# Minibinder edits against a DUF4116 domain-containing protein

The target is a DUF4116 domain-containing protein from *Mycoplasmopsis cynos*.

Target sequence: MALIAVKQNGLAFEFIDDKLKSNSDVAIEAFKQNGLALQFASESLRNSVLTARYAIVNNPKAIEFTTKKVKKDPEIMCILAKLGTHQKNDPDKILEECEVASNS

Starting binder sequence: MSDDEAYNELFDKIVEVIKERHPDKEEITEALEAAAKGKPGETISFIPQLPDEVFEDVIEALKAAA

Computed backbone of the complex, before any changes:
Amino acid sequence: MALIAVKQNGLAFEFIDDKLKSNSDVAIEAFKQNGLALQFASESLRNSVLTARYAIVNNPKAIEFTTKKVKKDPEIMCILAKLGTHQKNDPDKILEECEVASNS
Amino acid sequence: MSDDEAYNELFDKIVEVIKERHPDKEEITEALEAAAKGKPGETISFIPQLPDEVFEDVIEALKAAA
């Protein structure tokens, strides 16, 4: 039920069971639909590059809800820069390219 | 537009923001410009190393550019 709701409307994440607000599977689907849903995630998810990157690639303003650790992560910087270049990029391609680049 | 040209255009805007907001921090803008000449993509990894007040302004500029 929660997963179906957030796939249709990511901001429905605000109203899901509190125990699910730290569930990365539900959270990632919410972030893919609406990156601003990150504001309703647990601190652990907002401090996780692995989950926050989905929100930021969807909406770069979601970075406001992340921690300093996430903001300074090279993968997150790569995502912001690619979005800022205004090139037509598939979100999945951006995530893939920035994951590889961050290991360099 | 090539990736390098797109990154150069973006980082010119970032440098302009830093010069406007932090005119006393020429060493930072010079370092960013030098890093961009070497490897434009590497300039991104330099941003997290900036002083917090400069870094926060760069984040705002990146959000605005997107």
């Amino acid at each position: 039920m929660a997963l179906i709701a957030v796939k249709q409307n990511g901001l429905a994440f605000e109203f899901i069971d509190d125990k699910l607000k730290s569930n990365s599977d539900v959270a990632i689907e919410a972030f893919k639909q609406n990156g601003l849903a990150l504001q309703f995630a647990s601190e652990s998810l907002r401090n996780s590059v692995l989950t926050a990157r989905y929100a930021i690639v969807n909406n770069p303003k979601a970075i406001e809800f992340t921690t300093k650790k996430v903001k300074k992560d090279p993968e997150i910087m790569c995502i912001l820069a690619k979005l800022g270049t205004h090139q037509k990029n598939d979100p999945d391609k951006i995530l893939e390219e920035c994951e590889v680049a961050s290991n360099s | 537009m090539s990736d390098d040209e797109a990154y150069n255009e973006l980082f010119d805007k970032i440098v302009e923001v830093i010069k406007e907001r932090h005119p006393d921090k020429e060493e930072i803008t010079e370092a960013l410009e030098a890093a961009a000449k070497g490897k434009p993509g590497e300039t991104i990894s330099f941003i997290p190393q900036l002083p917090d007040e400069v870094f926060e302004d760069v984040i705002e500029a990146l959000k605005a550019a997107a």

All structures and effects on binding described here are computational predictions, not measurements.

## 1. Pro48Glu

The Pro48Glu mutant is predicted to bind more weakly than the starting design, which serves as the baseline. The binder's Pro48, in helix 3, rests against target Lys72 and Met77, whereas the mutant cannot be placed reliably on the target. A carboxylate may be a poor partner for the nonpolar methionine, even with a lysine nearby.

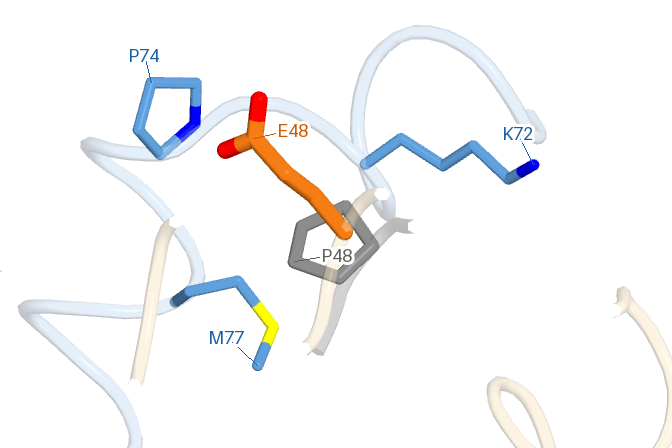
Pro48Glu near target Lys72, Pro74 and Met77, with the old side chain in gray, the new one in orange and target residues in blue. These views use one predicted model apiece and draw its polar contacts as dashes; the description keeps to bonds found in a majority of the models.

## 2. Phe55Met and Ala66Gly

Combining Phe55Met and Ala66Gly decreases predicted affinity sharply. In the baseline, Phe55 of helix 4 lies against target Lys71, Lys72 and Met77, and the terminal Ala66 touches target Pro60 and Leu83. Both edits add flexibility and remove nonpolar surface, but the mutant's binding mode is uncertain and neither can be singled out.

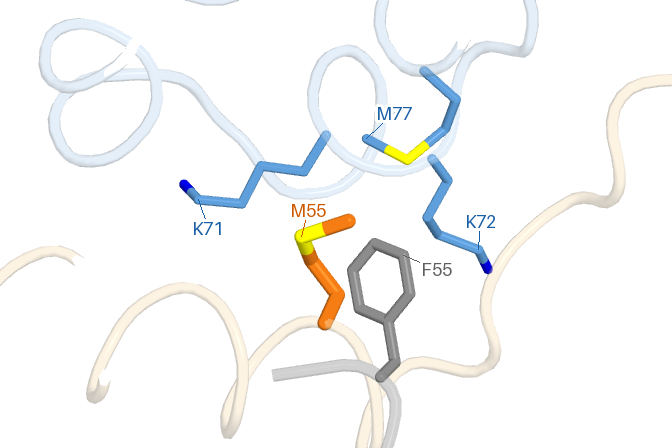
Phe55Met beside target Lys71, Lys72 and Met77.

## 3. Leu62Phe

Leu62Phe leaves predicted affinity essentially unchanged. Leucine at this helix 4 position contacts target Leu80; phenylalanine keeps that contact and also reaches Ala81. The site appears to have room for a ring without rewarding it, and the baseline keeps leucine.

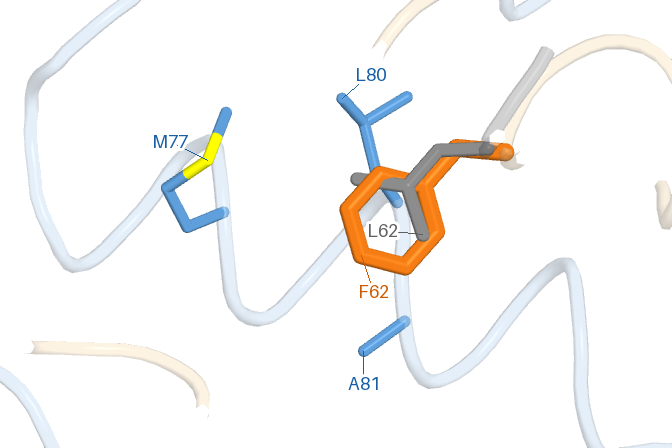
Leu62Phe with target Met77, Leu80 and Ala81.

## 4. Met1Gln and Ala66Leu

With Met1Gln and Ala66Leu at its two ends, the binder is predicted to bind more weakly, and no dependable pose emerges. Met1 originally hydrogen-bonds to target Gln87 through its backbone, which glutamine could in principle also do. Leucine may be too bulky where Ala66 meets target Pro60 and Leu83, although the pairing leaves this unproven.

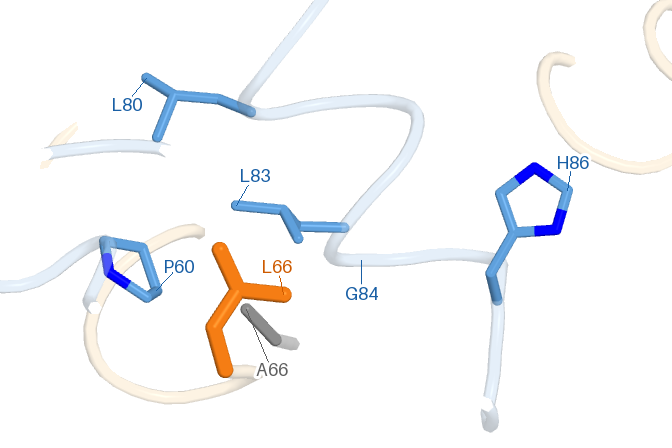
Ala66Leu among target Pro60, Leu80, Leu83, Gly84 and His86.

## 5. Ala36Met

Ala36Met produces a large increase in predicted affinity and becomes the baseline. Neither alanine nor methionine at this helix 2 position touches the target consistently, and the binder's Ala65 even loses its packing against target Gly84. The contacts do not explain the gain; better packing within the binder itself is one possibility.

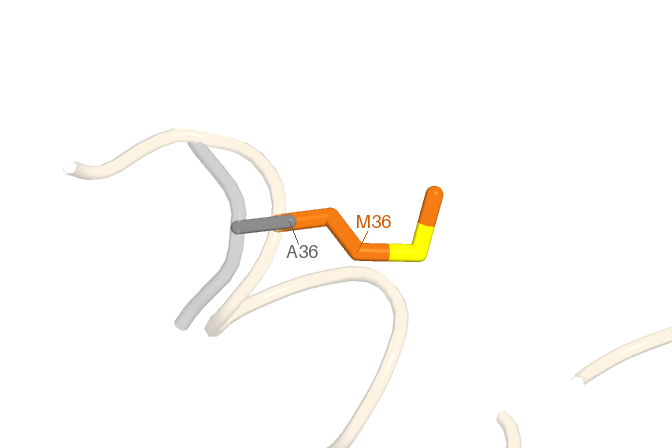
Ala36Met, with no target residue close enough to be drawn.

## 6. Glu56Asp and Lys63Val

The mutant carrying Glu56Asp and Lys63Val, both in helix 4, is predicted to bind more tightly, and both edits are carried forward. Glu56 has no lasting target partner, but Asp56 forms a salt bridge with target Lys68, which the binder's Asp52 gives up. Lys63 lies against target Pro60 and Ile63 and pairs with Glu64; valine instead packs against Pro60 and Lys61. A compact nonpolar group may suit the proline ring, though either edit could account for the gain.

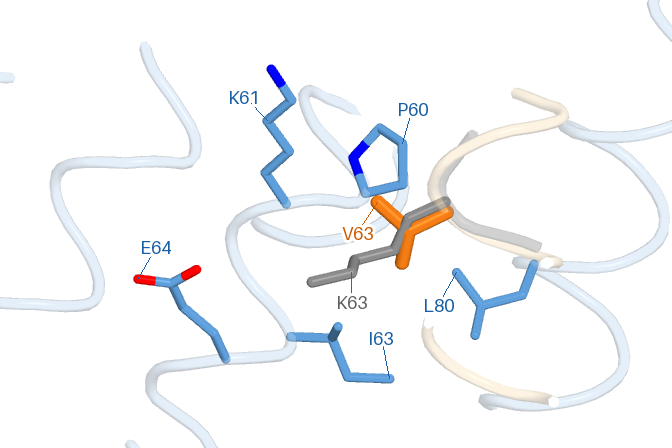
Lys63Val near target Pro60, Lys61, Ile63, Glu64 and Leu80.

## 7. Asp3Pro, Tyr7Met and Phe55Leu

Predicted affinity decreases greatly when Asp3Pro, Tyr7Met and Phe55Leu are made together, and the binder shifts on the target. In helix 1, Asp3 only grazes target Gln87 and Tyr7 covers Ala81 and Thr85. After the shift, Pro3 meets target Val100 and Ala101, while Met7 meets Cys78, Ala101 and Ser102. Leu55 keeps target Lys72 and Met77 but loses Lys71. Displacement of helix 1 from its usual patch plausibly contributes to the loss.

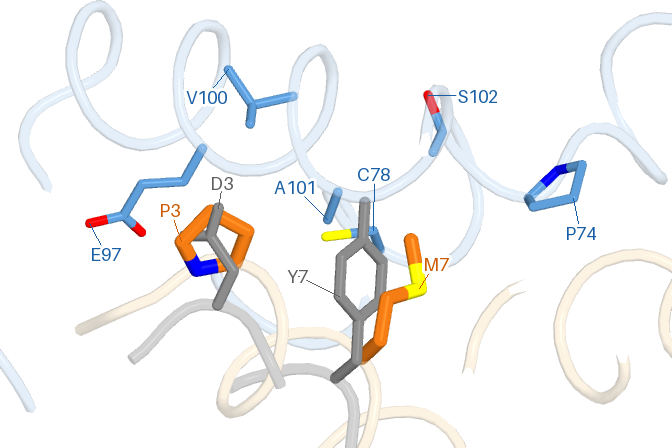
Tyr7Met and Asp3Pro, with the old binder laid onto the new pose, near target Pro74, Cys78, Glu97, Val100, Ala101 and Ser102.

## 8. Tyr7Met

On its own, Tyr7Met is predicted to bind more weakly than the baseline. Methionine retains tyrosine's contacts with target Ala81 and Thr85 and adds Lys82. Nearby, binder Phe11 reaches Ala81, while Ile44 leaves it and touches target Pro74. A broad, rigid ring may cover these small residues better than a flexible chain, even one that reaches further.

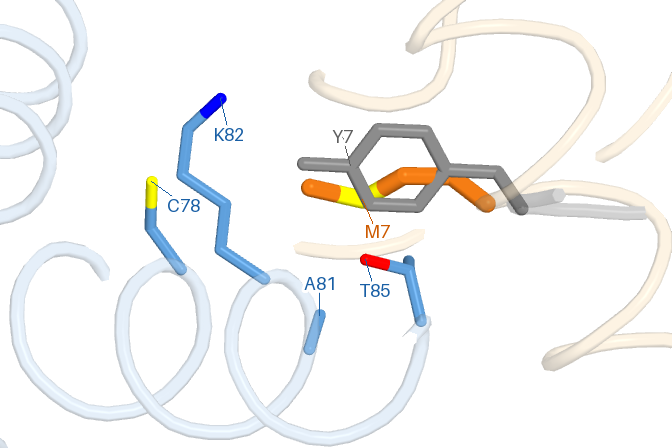
Tyr7Met beside target Cys78, Ala81, Lys82 and Thr85.

## 9. Tyr7Met and Pro48Val

Pairing Tyr7Met with Pro48Val gives about the same predicted affinity as the baseline, which is retained. Met7 again touches target Ala81, Lys82 and Thr85, while Val48 adds target Pro74 to proline's contacts with Lys72 and Met77. Since Tyr7Met alone is unfavorable, valine appears to offset it, perhaps by covering more of this nonpolar patch.

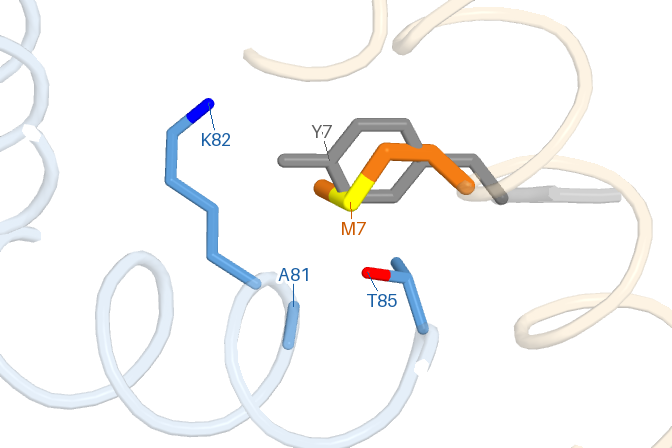
Tyr7Met with target Ala81, Lys82 and Thr85.

## 10. Ala6Ile, Pro48Ser and Phe55Ile

A steep decrease in predicted affinity follows Ala6Ile, Pro48Ser and Phe55Ile, along with a change of pose. Ala6 sits against target Thr85 and Gln87, but isoleucine ends up at Lys82 and Glu97, and binder Tyr7 loses its hold on target Ala81 and Thr85. Ser48 and Ile55 both lose target Met77, keeping only Lys72, which serine merely brushes. Crowding at position 6 and thinner nonpolar cover at 48 are both possible causes.

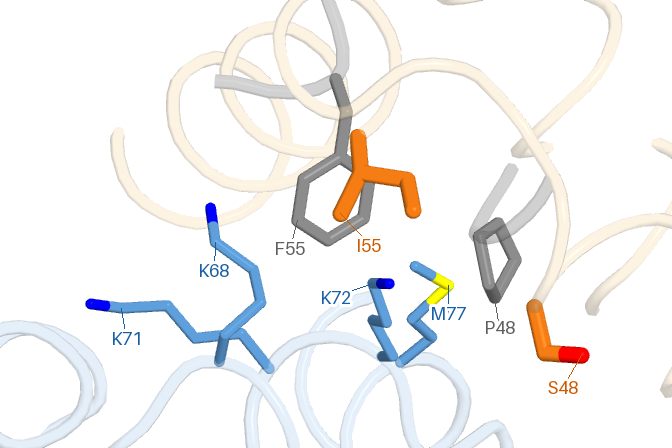
Phe55Ile and Pro48Ser near target Lys68, Lys71, Lys72 and Met77.

## 11. Leu10Phe and Leu62Met

The Leu10Phe and Leu62Met mutant is predicted to bind much more weakly. Phe10, in helix 1, touches target Ala81 and Gly84 just as leucine does, and Met62 keeps target Leu80 while adding Ala81. Binder Phe11 also gains contact with Ala81 as Ile44 loses it. The bulkier residue at 10 may crowd this spot, but the contacts offer no clear explanation for so large a loss.

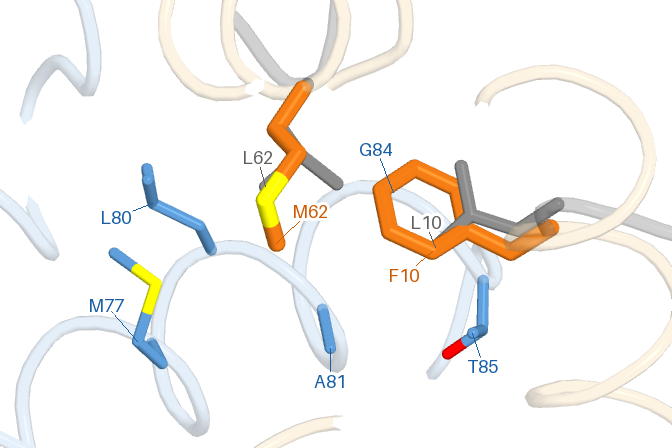
Leu10Phe and Leu62Met around target Met77, Leu80, Ala81, Gly84 and Thr85.

## 12. Tyr7Asp, Leu10Asn and Pro48Trp

Together, Tyr7Asp, Leu10Asn and Pro48Trp decrease predicted affinity severely and leave the binding mode unresolved. Short polar groups replace the tyrosine and leucine that cover target Ala81, Gly84 and Thr85, probably removing much of the hydrophobic burial there. Tryptophan may also be too large for proline's place against target Lys72 and Met77.

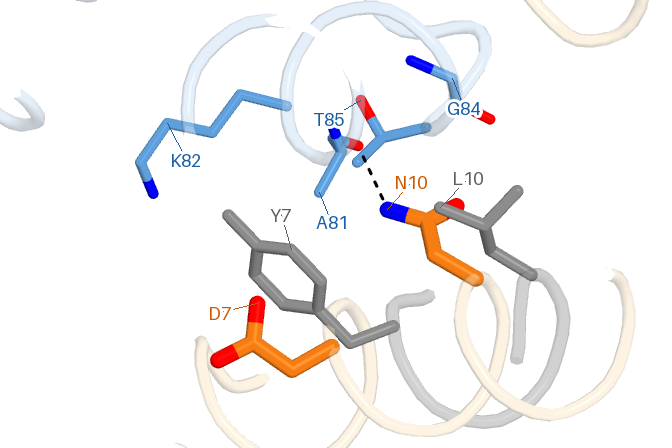
Leu10Asn and Tyr7Asp facing target Ala81, Lys82, Gly84 and Thr85.

## 13. Asp3Pro

Asp3Pro alone is predicted to bind far more weakly. Aspartate has only marginal contact with target Gln87, and proline has no stable partner, so lost contacts hardly account for the effect. Aspartate often stabilizes the first turn of a helix, and proline may alter how helix 1 begins. This edit could explain much of the loss in mutant 7.

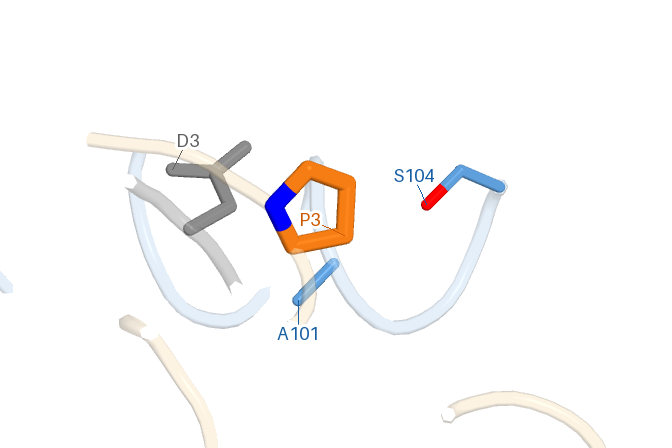
Asp3Pro, with the old binder laid onto the new pose, near target Ala101 and Ser104.

## 14. Lys39Gly, Ser45Lys and Pro48Val

Predicted affinity increases with Lys39Gly, Ser45Lys and Pro48Val, and all three enter the baseline. Position 39, in a loop, and position 45, in helix 3, make no persistent target contact before or after. Val48 again extends proline's contacts with target Lys72 and Met77 to Pro74. Binder Ile44 trades target Ala81 for Pro74, and Leu62 gains target Met77. Mutant 9 suggests that valine helps, although the other edits may contribute indirectly.

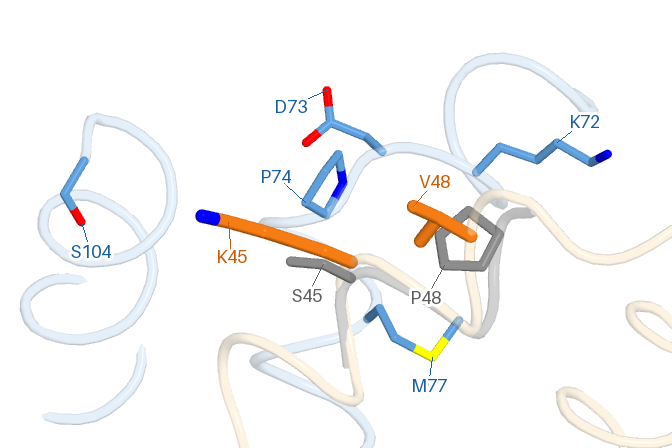
Pro48Val and Ser45Lys near target Lys72, Asp73, Pro74, Met77 and Ser104.

## 15. Phe55Leu

Made singly, Phe55Leu is predicted to bind more tightly and becomes the baseline. Leucine keeps target Lys72 but gives up the ring's contacts with Lys71 and Met77. Meanwhile, binder Ile59 gains target Lys71 and Leu80, Phe11 gains Ala81, and Leu62 loses Met77. Leucine may let helix 4 settle more favorably. Smaller is not necessarily better, since methionine, isoleucine and leucine itself appear here in weaker predicted binders, always alongside other edits.

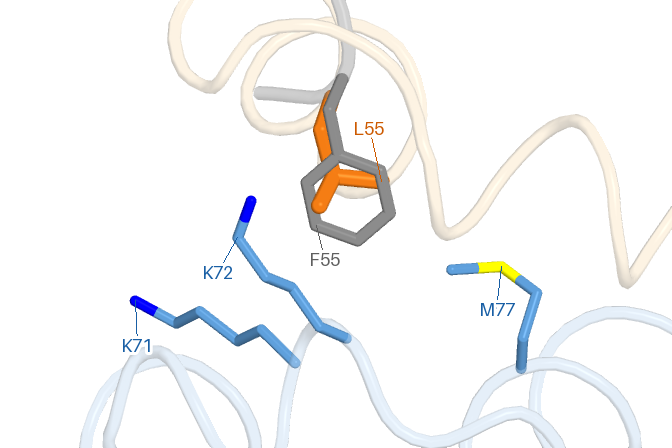
Phe55Leu beside target Lys71, Lys72 and Met77.

## 16. Ala65Val

Ala65Val makes no appreciable difference to predicted affinity and is not kept. At the end of helix 4, both residues hydrogen-bond to target His86 through the backbone, and valine also touches target Gly84. Added packing at this edge seems to be worth little.

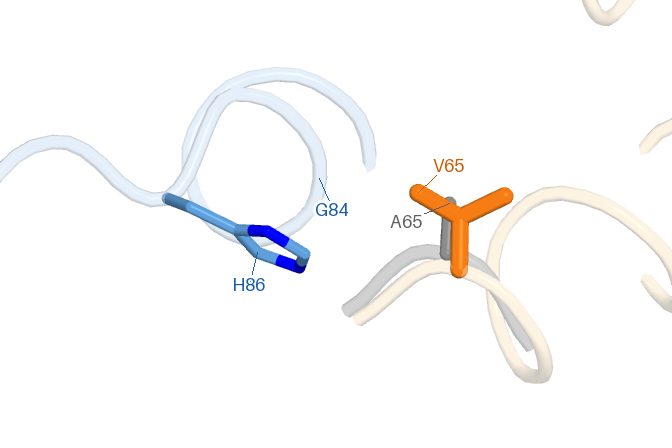
Ala65Val next to target Gly84 and His86.

## 17. Leu10Gln

With Leu10Gln, predicted affinity decreases. Glutamine occupies leucine's place against target Ala81 and Gly84, and binder Tyr7 additionally reaches target Lys82. Although the contacts persist, a polar amide probably pays a price for shedding water against residues with no polar side chain to pair with.

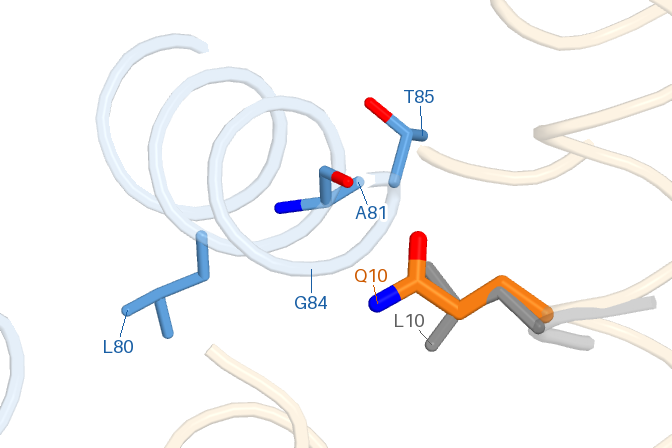
Leu10Gln among target Leu80, Ala81, Gly84 and Thr85.

## 18. Leu10Lys and Ala65Val

The combination of Leu10Lys and Ala65Val is predicted to bind much more weakly. Lys10 keeps target Ala81 and hydrogen-bonds to the backbone of Leu83, but loses Gly84, and Val65 loses its bond to target His86. Binder Ala6 parts from target Gln87, and Tyr7 moves from Thr85 toward Lys82. Because Ala65Val alone is neutral, lysine is the likelier cause, presumably by bringing charge onto a nonpolar patch.

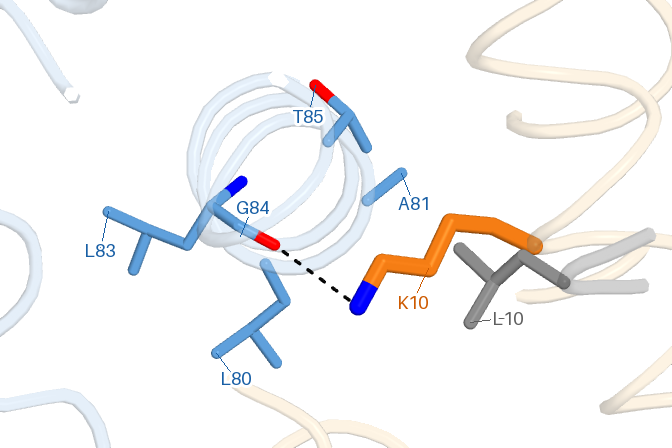
Leu10Lys near target Leu80, Ala81, Leu83, Gly84 and Thr85.

## Final design and the target's preferences

The best design is mutant 15, which carries Ala36Met, Lys39Gly, Ser45Lys, Pro48Val, Phe55Leu, Glu56Asp and Lys63Val. It is predicted to bind far more tightly than the starting design, through a confidently modelled interface.

Final binder sequence: MSDDEAYNELFDKIVEVIKERHPDKEEITEALEAAMKGGPGETIKFIVQLPDEVLDDVIEALVAAA

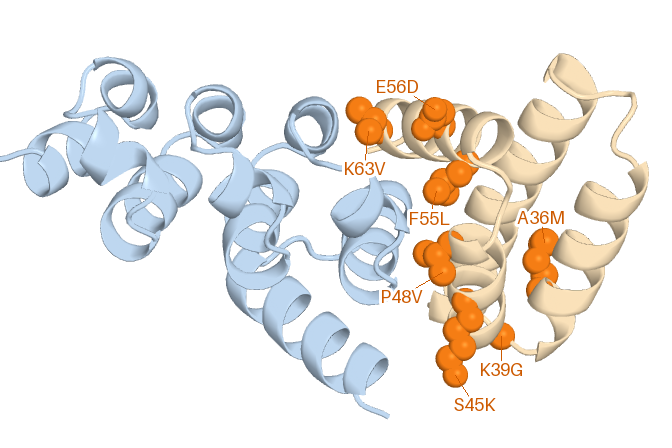
The final complex, with the target in pale blue, the binder in pale orange and side chains that differ from the start as orange spheres.

The predictions favor nonpolar cover of the target's helical surface from Pro74 to Thr85. Binder helix 1 supplies a small Ala6, an aromatic Tyr7, Leu10 and Phe11 around target Ala81, Gly84 and Thr85. Helix 3 sets Ile44, Ile47 and Val48 around target Met77. Helix 4 continues with aliphatic residues: Leu55 against target Lys72, Ile59 and Leu62 against Leu80, and Val63 and Ala66 against Pro60.

Polar contacts border this surface. In the final model, binder Asp52, rather than Asp56, pairs with target Lys68 and Lys72, while Asp3 hydrogen-bonds to target Gln87 and the Ala65 backbone to His86. Away from the interface, methionine at binder position 36 is strongly favored.

The predictions disfavor proline at binder position 3, methionine in place of Tyr7, polar or charged residues at 10 and glutamate at 48. Extra bulk at 6, 10 or 66 is also suspect, although tested only in combinations. Enlarging Leu62 or Ala65 adds contact without predicted benefit, so a side chain's fit and chemistry appear to matter more than its reach.